# Changing a nanobody against a winged helix-turn-helix protein

The target was a winged helix-turn-helix domain-containing protein from Phascolarctobacterium, and the sequence used may represent just one domain of it. The binding site lay mostly on helices, with a few loop residues taking part. Nothing here rests on measurement: every structure and every outcome is a computed prediction.

Target sequence: MSYVAPQKFHVKVRVYNEEIAFGKGIAQILALVQRRGSLAAAYKEMGMSSSKAWKILHRAEADLGYPLLKGVSGGAHGGGTVLTPEGEELLAKFTAFDHAVQSFAQATFQKVFGQGQEKQPKNPQ

Starting nanobody: QVQLVESGGGLAKPGGSLRLSCVATGTIGIINAMGWYRQAPGKDRELVAEIVGGRIKFYADSVKGRFTISRDDAKNAVYLQMSDLKSEDTAVYYCNIDVLRNDGGYYYSEFYWGQGTRVTVSS

Predicted starting complex, target first:
């Protein structure tokens, strides 16, 4: 049969020092902790088990060499979880990096694999 | 599914102002980025401005100092305040968002585009 272009692609972005550590899954956990003030609320919203969430966070912190989360004990808001300053910086930078890579990949995939295969798209993809 | 509703385009005179709005509705989780692209006749679509991670703002060189991007997380909305408009700003403006998706531990970006809103700047 003749060539038919693939319709989809996948790019995983991870940042690390020594071993694979920080990717979209952990970024989502951190983003949800920022919104909810609770690690438990974050992993439950994701449908992720407690043990998996702690495992991937611990692995990332061990590789990076600093904590990403910290506990906040009682006050006006009660106890909870917030990002460390290092966690906030990493989340912001990773999200920007990953977004740029994904945007470039989407446009490039459409340019390389979409030529002559579909109606002319209205988007930059 | 996510739907983007754009508004605020139209006709302006040089030196004028317009404010574009885009509201995302539907199954929205974490939005990694929200922004605006534009496409003039005969040209490639280009990034105008975007907010990434809710805090990092990027602007095309051609609009720095004249355009301001902002977002309202409670409404899942992004805005482009356009000031000191020039004829070169004439284009169709498209809202774009990068939504983080999770399918059984498979995390990926899903991009959504608005239908576009026309901005015309002429005397």
């Amino acid at each position: 049969m003749s060539y038919v272009a693939p319709q989809k692609f996948h790019v995983k972005v991870r940042v690390y020092n020594e071993e694979i550590a920080f990717g979209k899954g952990i970024a989502q956990i951190l983003a949800l902790v920022q919104r909810r003030g609770s690690l438990a609320a974050a992993y439950k919203e994701m449908g992720m088990s407690s043990s998996k969430a702690w495992k991937i966070l611990h692995r990332a912190e061990a590789d990076l060499g600093y904590p990403l989360l910290k506990g906040v004990s009682g006050g006006a808001h009660g106890g909870g979880t917030v990002l460390t300053p290092e966690g906030e910086e990493l989340l912001a930078k990773f999200t920007a990096f990953d977004h740029a890579v994904q945007s470039f990949a989407q446009a490039t995939f459409q340019k390389v694999f979409g030529q002559g295969q579909e109606k002319q798209p209205k988007n930059p993809q | 599914q996510v739907q983007l509703v754009e508004s605020g385009g139209g006709l302006a005179k040089p030196g004028g102002s317009l404010r574009l709005s885009c509201v995302a509705t539907g199954t929205i989780g974490i939005i990694n980025a929200m922004g605006w692209y534009r496409q003039a006749p005969g040209k490639d679509r280009e990034l105008v401005a975007e907010i990434v991670g809710g805090r990092i703002k990027f602007y095309a060189d051609s609009v720095k100092g004249r355009f301001t991007i902002s977002r309202d997380d409670a409404k899942n909305a992004v805005y482009l305040q356009m000031s000191d408009l020039k004829s070169e700003d004439t284009a169709v403006y498209y809202c774009n968002i990068d939504v983080l998706r999770n399918d059984g531990g498979y995390y990926y970006s899903e991009f959504y585009w608005g239908q576009g809103t026309r901005v015309t700047v002429s005397s």

Residues are numbered sequentially along each chain, without an antibody numbering scheme. In the starting model, all three binding loops (CDRs) met at target H99, through A33 in CDR1, E50 in CDR2 and D98 in CDR3. CDR1 also reached target A31, L32 and T95, while CDR2 lay along target A92, T95 and A96. CDR3 spread from target K24 and M46 to Q102 and Q106.

Each variant was made from the best design so far, called the baseline, and compared with it. All changes were in the nanobody.

1. N102G, in CDR3, scored about level with the baseline and was not kept. The asparagine had formed a hydrogen bond to the backbone of target M46, whereas glycine made no lasting contact. Binder W113 also lost touch with target P124. Neither interaction seemed to contribute much, a reminder that a hydrogen bond can be worth little when water could satisfy the same groups.

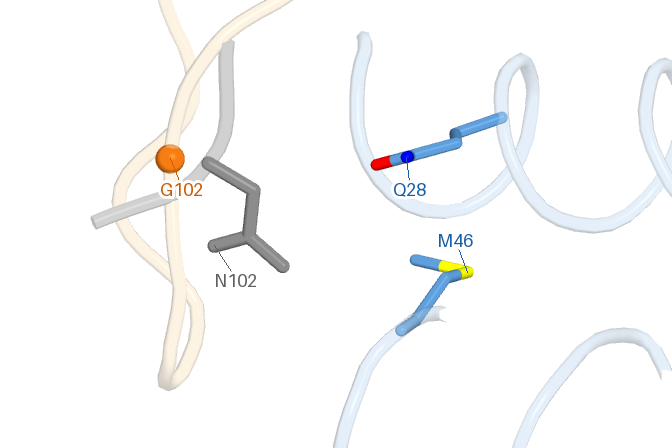
N102G near target Q28 and M46, with the old side chain in gray, the new one in orange and target residues in blue. Only one of the repeated predictions is pictured each time, with dashes for its possible hydrogen bonds; the text goes by what most predictions agree on, which may be fewer bonds.

2. V52I, in CDR2, gave a predicted gain and became the baseline. Valine had rested against target T95, A96 and H99, and isoleucine met the same residues. Isoleucine keeps valine's branch next to the backbone and adds one carbon, so it probably filled the space against this helix more fully.

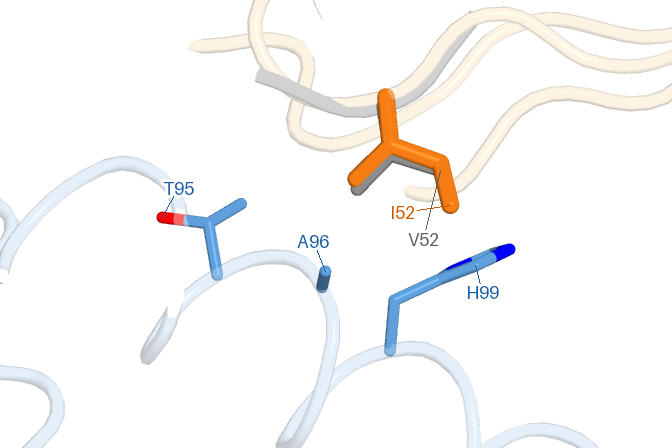
V52I beside target T95, A96 and H99.

3. With G29A, in CDR1, predicted binding was far weaker, and glycine stayed. The glycine had only grazed target R35. Alanine gained a backbone hydrogen bond to that residue, but its binder neighbor I30 lost contact with target A31. Glycine allows backbone shapes that other residues resist, so the added methyl group may have distorted the loop at a cost the new bond could not repay.

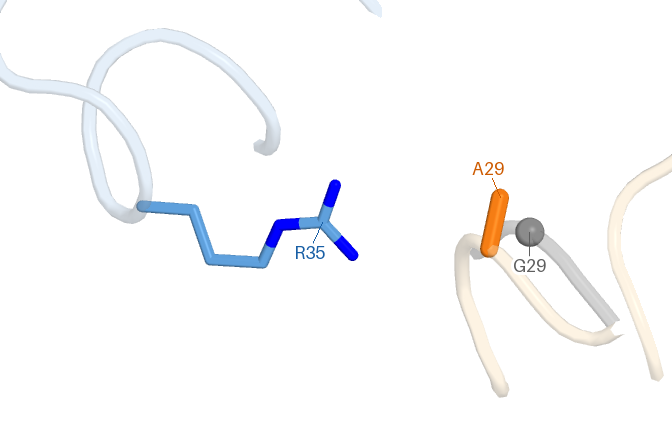
G29A shown with target R35.

4. I30S + I31P + F111H scored far below the baseline and was dropped. In CDR1, I30 had covered target A31 and L32, while I31 had no regular partner. In CDR3, F111 had leaned on target Q102 and Q106. The variant could not be placed reliably on the target, so its contacts were unknown. Making hydrophobic contacts more polar or constraining CDR1 with proline could each have hurt, and the effects could not be separated.

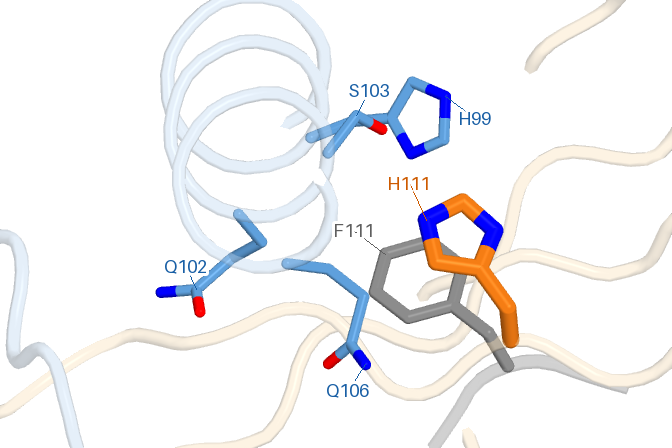
F111H superimposed on the earlier design's pose, with target H99, Q102, S103 and Q106.

5. E50D, in CDR2, brought a large predicted loss and was discarded. Glutamate had hydrogen-bonded to target H99, and with aspartate no dependable binding arrangement emerged. Aspartate carries the same charge on a chain one carbon shorter, which suggested that reach mattered here.

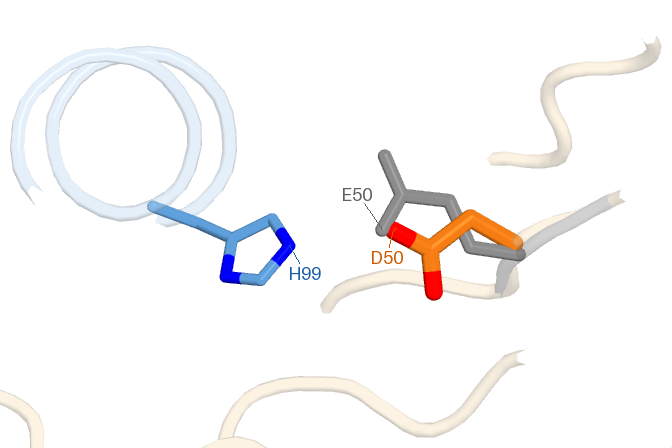
E50D overlaid on the earlier design's pose, next to target H99.

6. Predicted affinity decreased sharply with E50S, so glutamate remained. Serine still formed a hydrogen bond to target H99, but the nanobody sat differently. Binder D98 gained a salt bridge to target K24, and binder Y106 and Y107 picked up target K12 and M48, respectively. Meanwhile, binder I30 left target A31 and L32, and binder N32 left target T95. The short side chain may have reached H99 only by moving the whole binder, at the expense of CDR1.

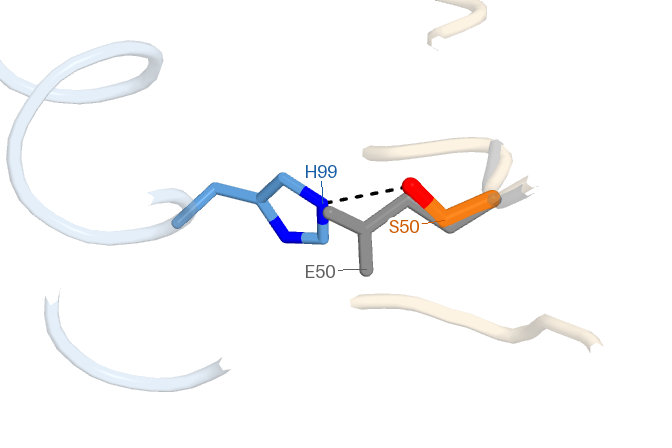
E50S and target H99, with the earlier binder overlaid on the variant's pose.

7. D98T, in CDR3, scored far below the baseline and was set aside. The binder's aspartate had both touched target H99 and hydrogen-bonded to it. With threonine, the nanobody's position became uncertain. Threonine can form hydrogen bonds, but it is neutral and branches close to the backbone, so it probably could not reproduce the carboxylate's fit against the histidine.

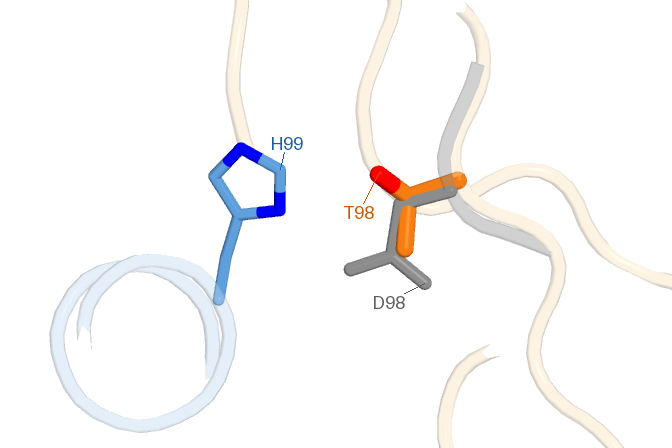
D98T placed on the earlier design's pose, alongside target H99.

8. Predicted binding was stronger with N32A, in CDR1, and this change joined V52I in the baseline. Asparagine had pressed against target T95, which alanine only brushed. Reduced contact did not by itself explain the gain. Perhaps the amide had been crowded, or partly buried without a good hydrogen-bond partner.

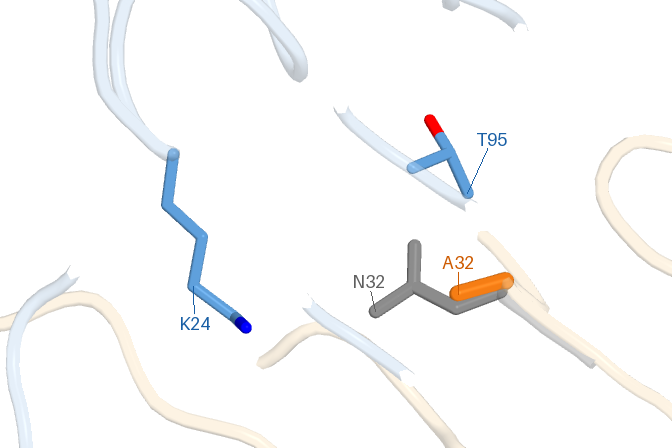
N32A with target K24 and T95.

9. K57T, in CDR2, left predicted affinity essentially unchanged, and the baseline stayed as it was. Neither lysine nor threonine made a persistent contact with the target, which probably explained why removing a positive charge mattered so little.

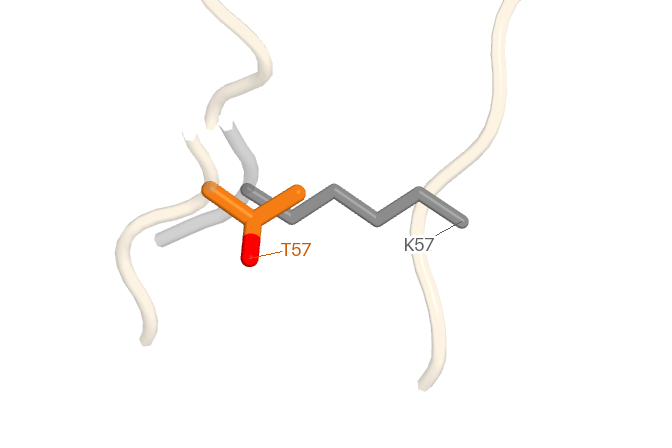
K57T, with no target residue near enough to be drawn.

10. Y107N + Y108W + S109W, in CDR3, produced a large predicted loss and was not carried forward. Binder Y107 had lain across target K24, G25 and M46, and binder Y108 had skimmed target H10 and K24. Binder S109 had hydrogen-bonded to target K24 while touching Q102. The variant gave no trustworthy model of the complex. Losing the ring at 107 and forcing bulk into 109 were both plausible causes, though neither was isolated.

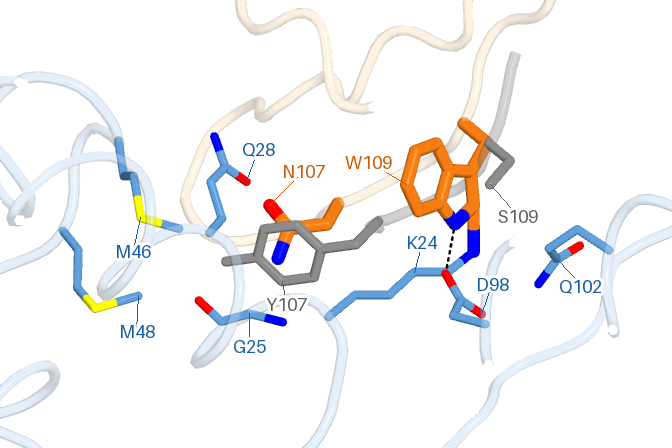
Y107N and S109W among target K24, G25, Q28, M46, M48, D98 and Q102.

11. S109D made predicted binding far weaker, and serine was retained. Aspartate might seem a natural partner for target K24, to which the serine had hydrogen-bonded, yet the variant had no well-defined placement. The target's own D98 also lay nearby and may have repelled the new carboxylate. Alternatively, the space may have suited only a small side chain.

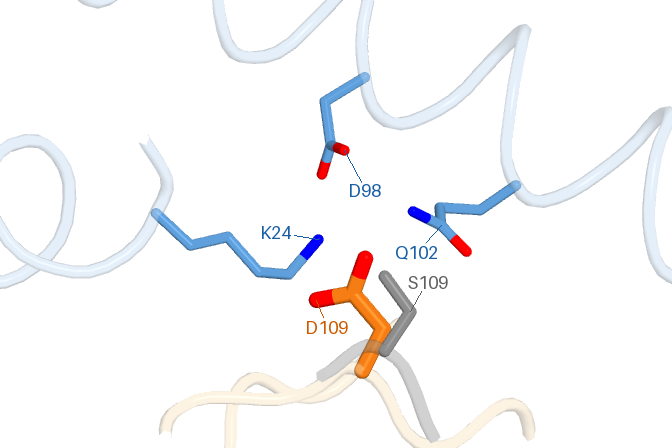
S109D superimposed on the earlier design's pose, with target K24, D98 and Q102.

12. F111Y, in CDR3, scored far below the baseline and was rejected. Phenylalanine had rested on target Q102 and Q106, whereas the tyrosine variant could not be positioned with confidence. The only difference was a hydroxyl at the tip of the ring. It may have lacked room or a polar partner, but no reliable contacts were available to show which.

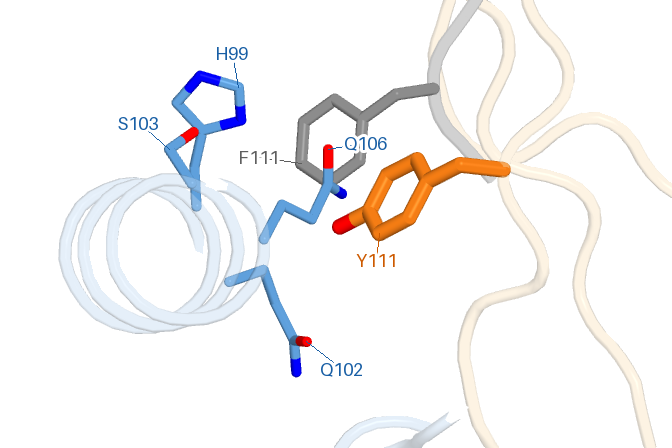
F111Y near target H99, Q102, S103 and Q106.

13. Predicted affinity decreased with I52L, in CDR2, so isoleucine stayed. Leucine kept the contacts with target A96 and H99 but lost T95. The two side chains are the same size, but leucine branches farther from the backbone. Since both valine and isoleucine had reached T95, the early branch seemed to be the useful feature.

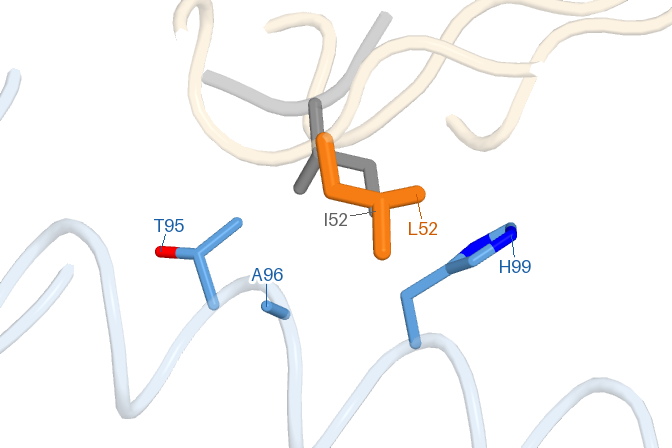
I52L against target T95, A96 and H99.

14. E50N + N102I + F111L led to a large predicted loss and was discarded. Binder N50 preserved the hydrogen bond to target H99. Binder I102 gave up the asparagine's light contacts with target Q28 and M46, and binder L111 held target Q102 but lost Q106. The nanobody also moved: its I30 slid from target A31 and L32 to Q28 and M46, its A33 left target H99, and its framework Y37 hydrogen-bonded to target S103. This echoed the displacement seen with E50S, although the shorter residue at 50 could not be blamed alone.

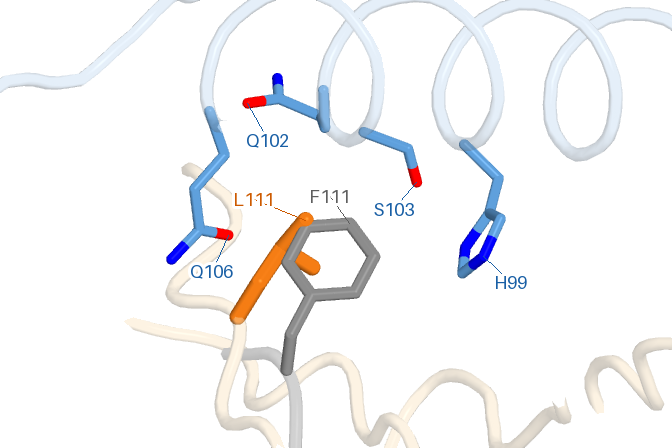
F111L with target H99, Q102, S103 and Q106.

15. G53A + K57T + Y106F scored above the baseline, and all three changes were carried forward. In CDR2, glycine had only just reached target T95, while alanine settled against both A92 and T95. In CDR3, F106 contacted target H10, where the baseline's tyrosine had made no stable contact. Binder position 57 still had no target partner. Because K57T alone had been neutral, the added nonpolar contact at 53, 106 or both was the likelier source of the gain.

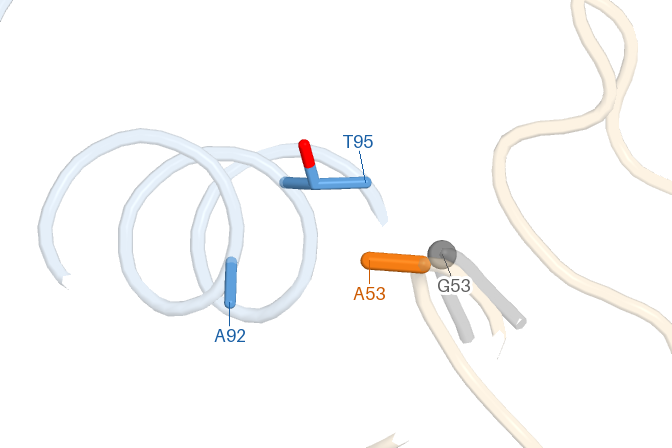
G53A beside target A92 and T95.

16. With L100D + F106S + Y107I, all in CDR3, predicted binding was much weaker, and the baseline stood. Binder L100 had touched target K24 and Q28; aspartate formed a salt bridge to K24 but lost Q28. Binder S106 left target H10 and merely grazed K12, while binder I107 kept target K24 and exchanged G25 and M46 for Q28. Elsewhere, binder G29 lost its backbone hydrogen bond to target R35, and binder N102 switched its bond from target Q28 to the M46 backbone. The salt bridge apparently could not make up for the combined loss of nonpolar surface.

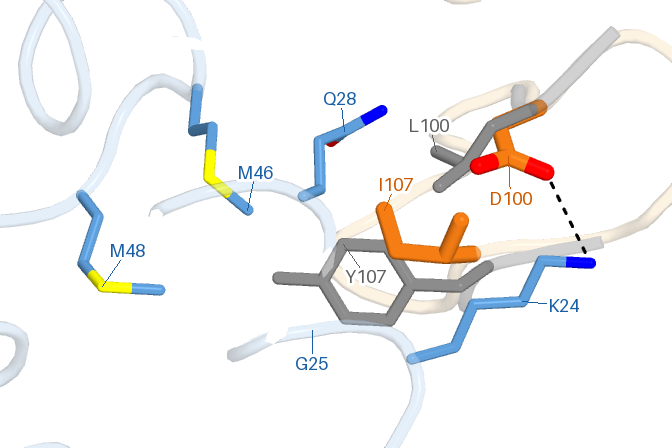
Y107I and L100D among target K24, G25, Q28, M46 and M48.

17. A53H + L100S + F111I gave a predicted loss and was not kept. Binder H53 retained target A92 and T95, added L91 and hydrogen-bonded to Q34. Binder S100 hydrogen-bonded to target K24 and still touched Q28. However, binder I111 only skimmed target S103 and Q106, where phenylalanine had covered both along with Q102. Binder I30 and the backbone of binder R101 gained contacts with target Q28, while binder N102 again moved its bond from Q28 to the M46 backbone. Poorer packing at 100 or 111 may have outweighed the additions, but the individual effects remained unknown.

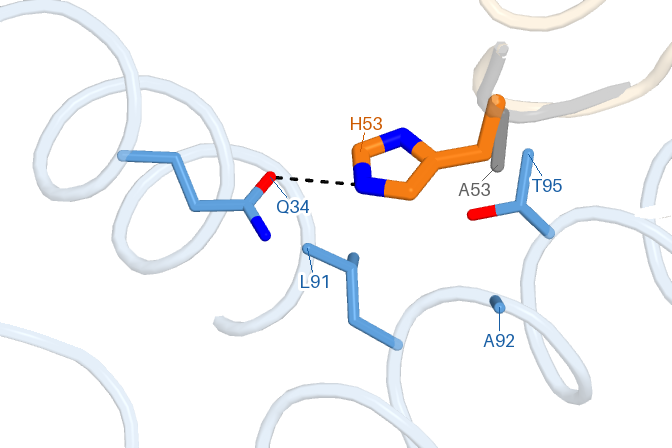
A53H with target Q34, L91, A92 and T95.

The best design overall was variant 15, which carried N32A + V52I + G53A + K57T + Y106F. It scored far above the starting nanobody, and its interface was predicted with confidence.

Final nanobody: QVQLVESGGGLAKPGGSLRLSCVATGTIGIIAAMGWYRQAPGKDRELVAEIIAGRITFYADSVKGRFTISRDDAKNAVYLQMSDLKSEDTAVYYCNIDVLRNDGGFYYSEFYWGQGTRVTVSS

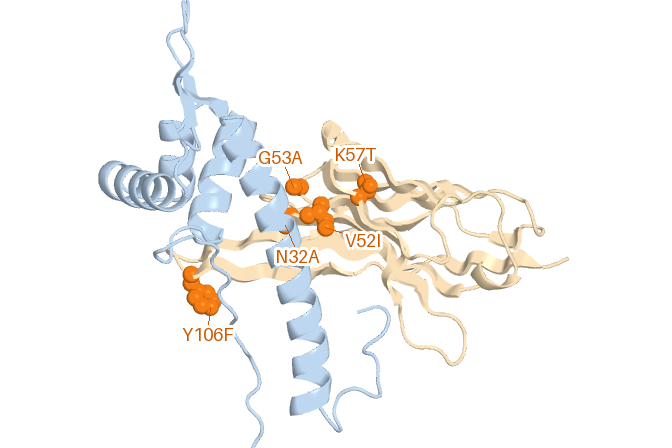
The whole final complex, with the target in pale blue, the binder in pale orange and side chains that differ from the start as orange spheres.

For this target, the predictions favored a binder built around target H99, with binder E50 and D98 supplying hydrogen bonds and binder A33 and I52 fitting against the histidine. Along the same helix, they favored compact nonpolar side chains on the binder: isoleucine at 52, alanine at 32 and, as part of a combined change, alanine at 53. Binder R55 and I56 extended this patch to target A92, with R55 also forming a salt bridge to target E89, though neither position was varied.

In the rest of CDR3, the preferred pattern was F111 against target Q102, S103 and Q106, and a small, neutral S109 beside target K24. Binder L100 and Y107 covered the region around target K24, and binder F106 met target H10, although the evidence for those positions came only from combined changes. In CDR1, the predictions favored glycine at 29 and poses that kept I30 on target A31 and L32. Binder positions 57 and 102 each tolerated the single change tried there.

The changes to avoid, by these predictions, were shortening binder E50, replacing binder D98 with threonine, adding negative charge at 109, and stripping large nonpolar side chains from CDR3. Even close substitutions such as E50D, I52L and F111Y lowered predicted affinity, and new hydrogen bonds or salt bridges did not rescue variants that lost existing packing.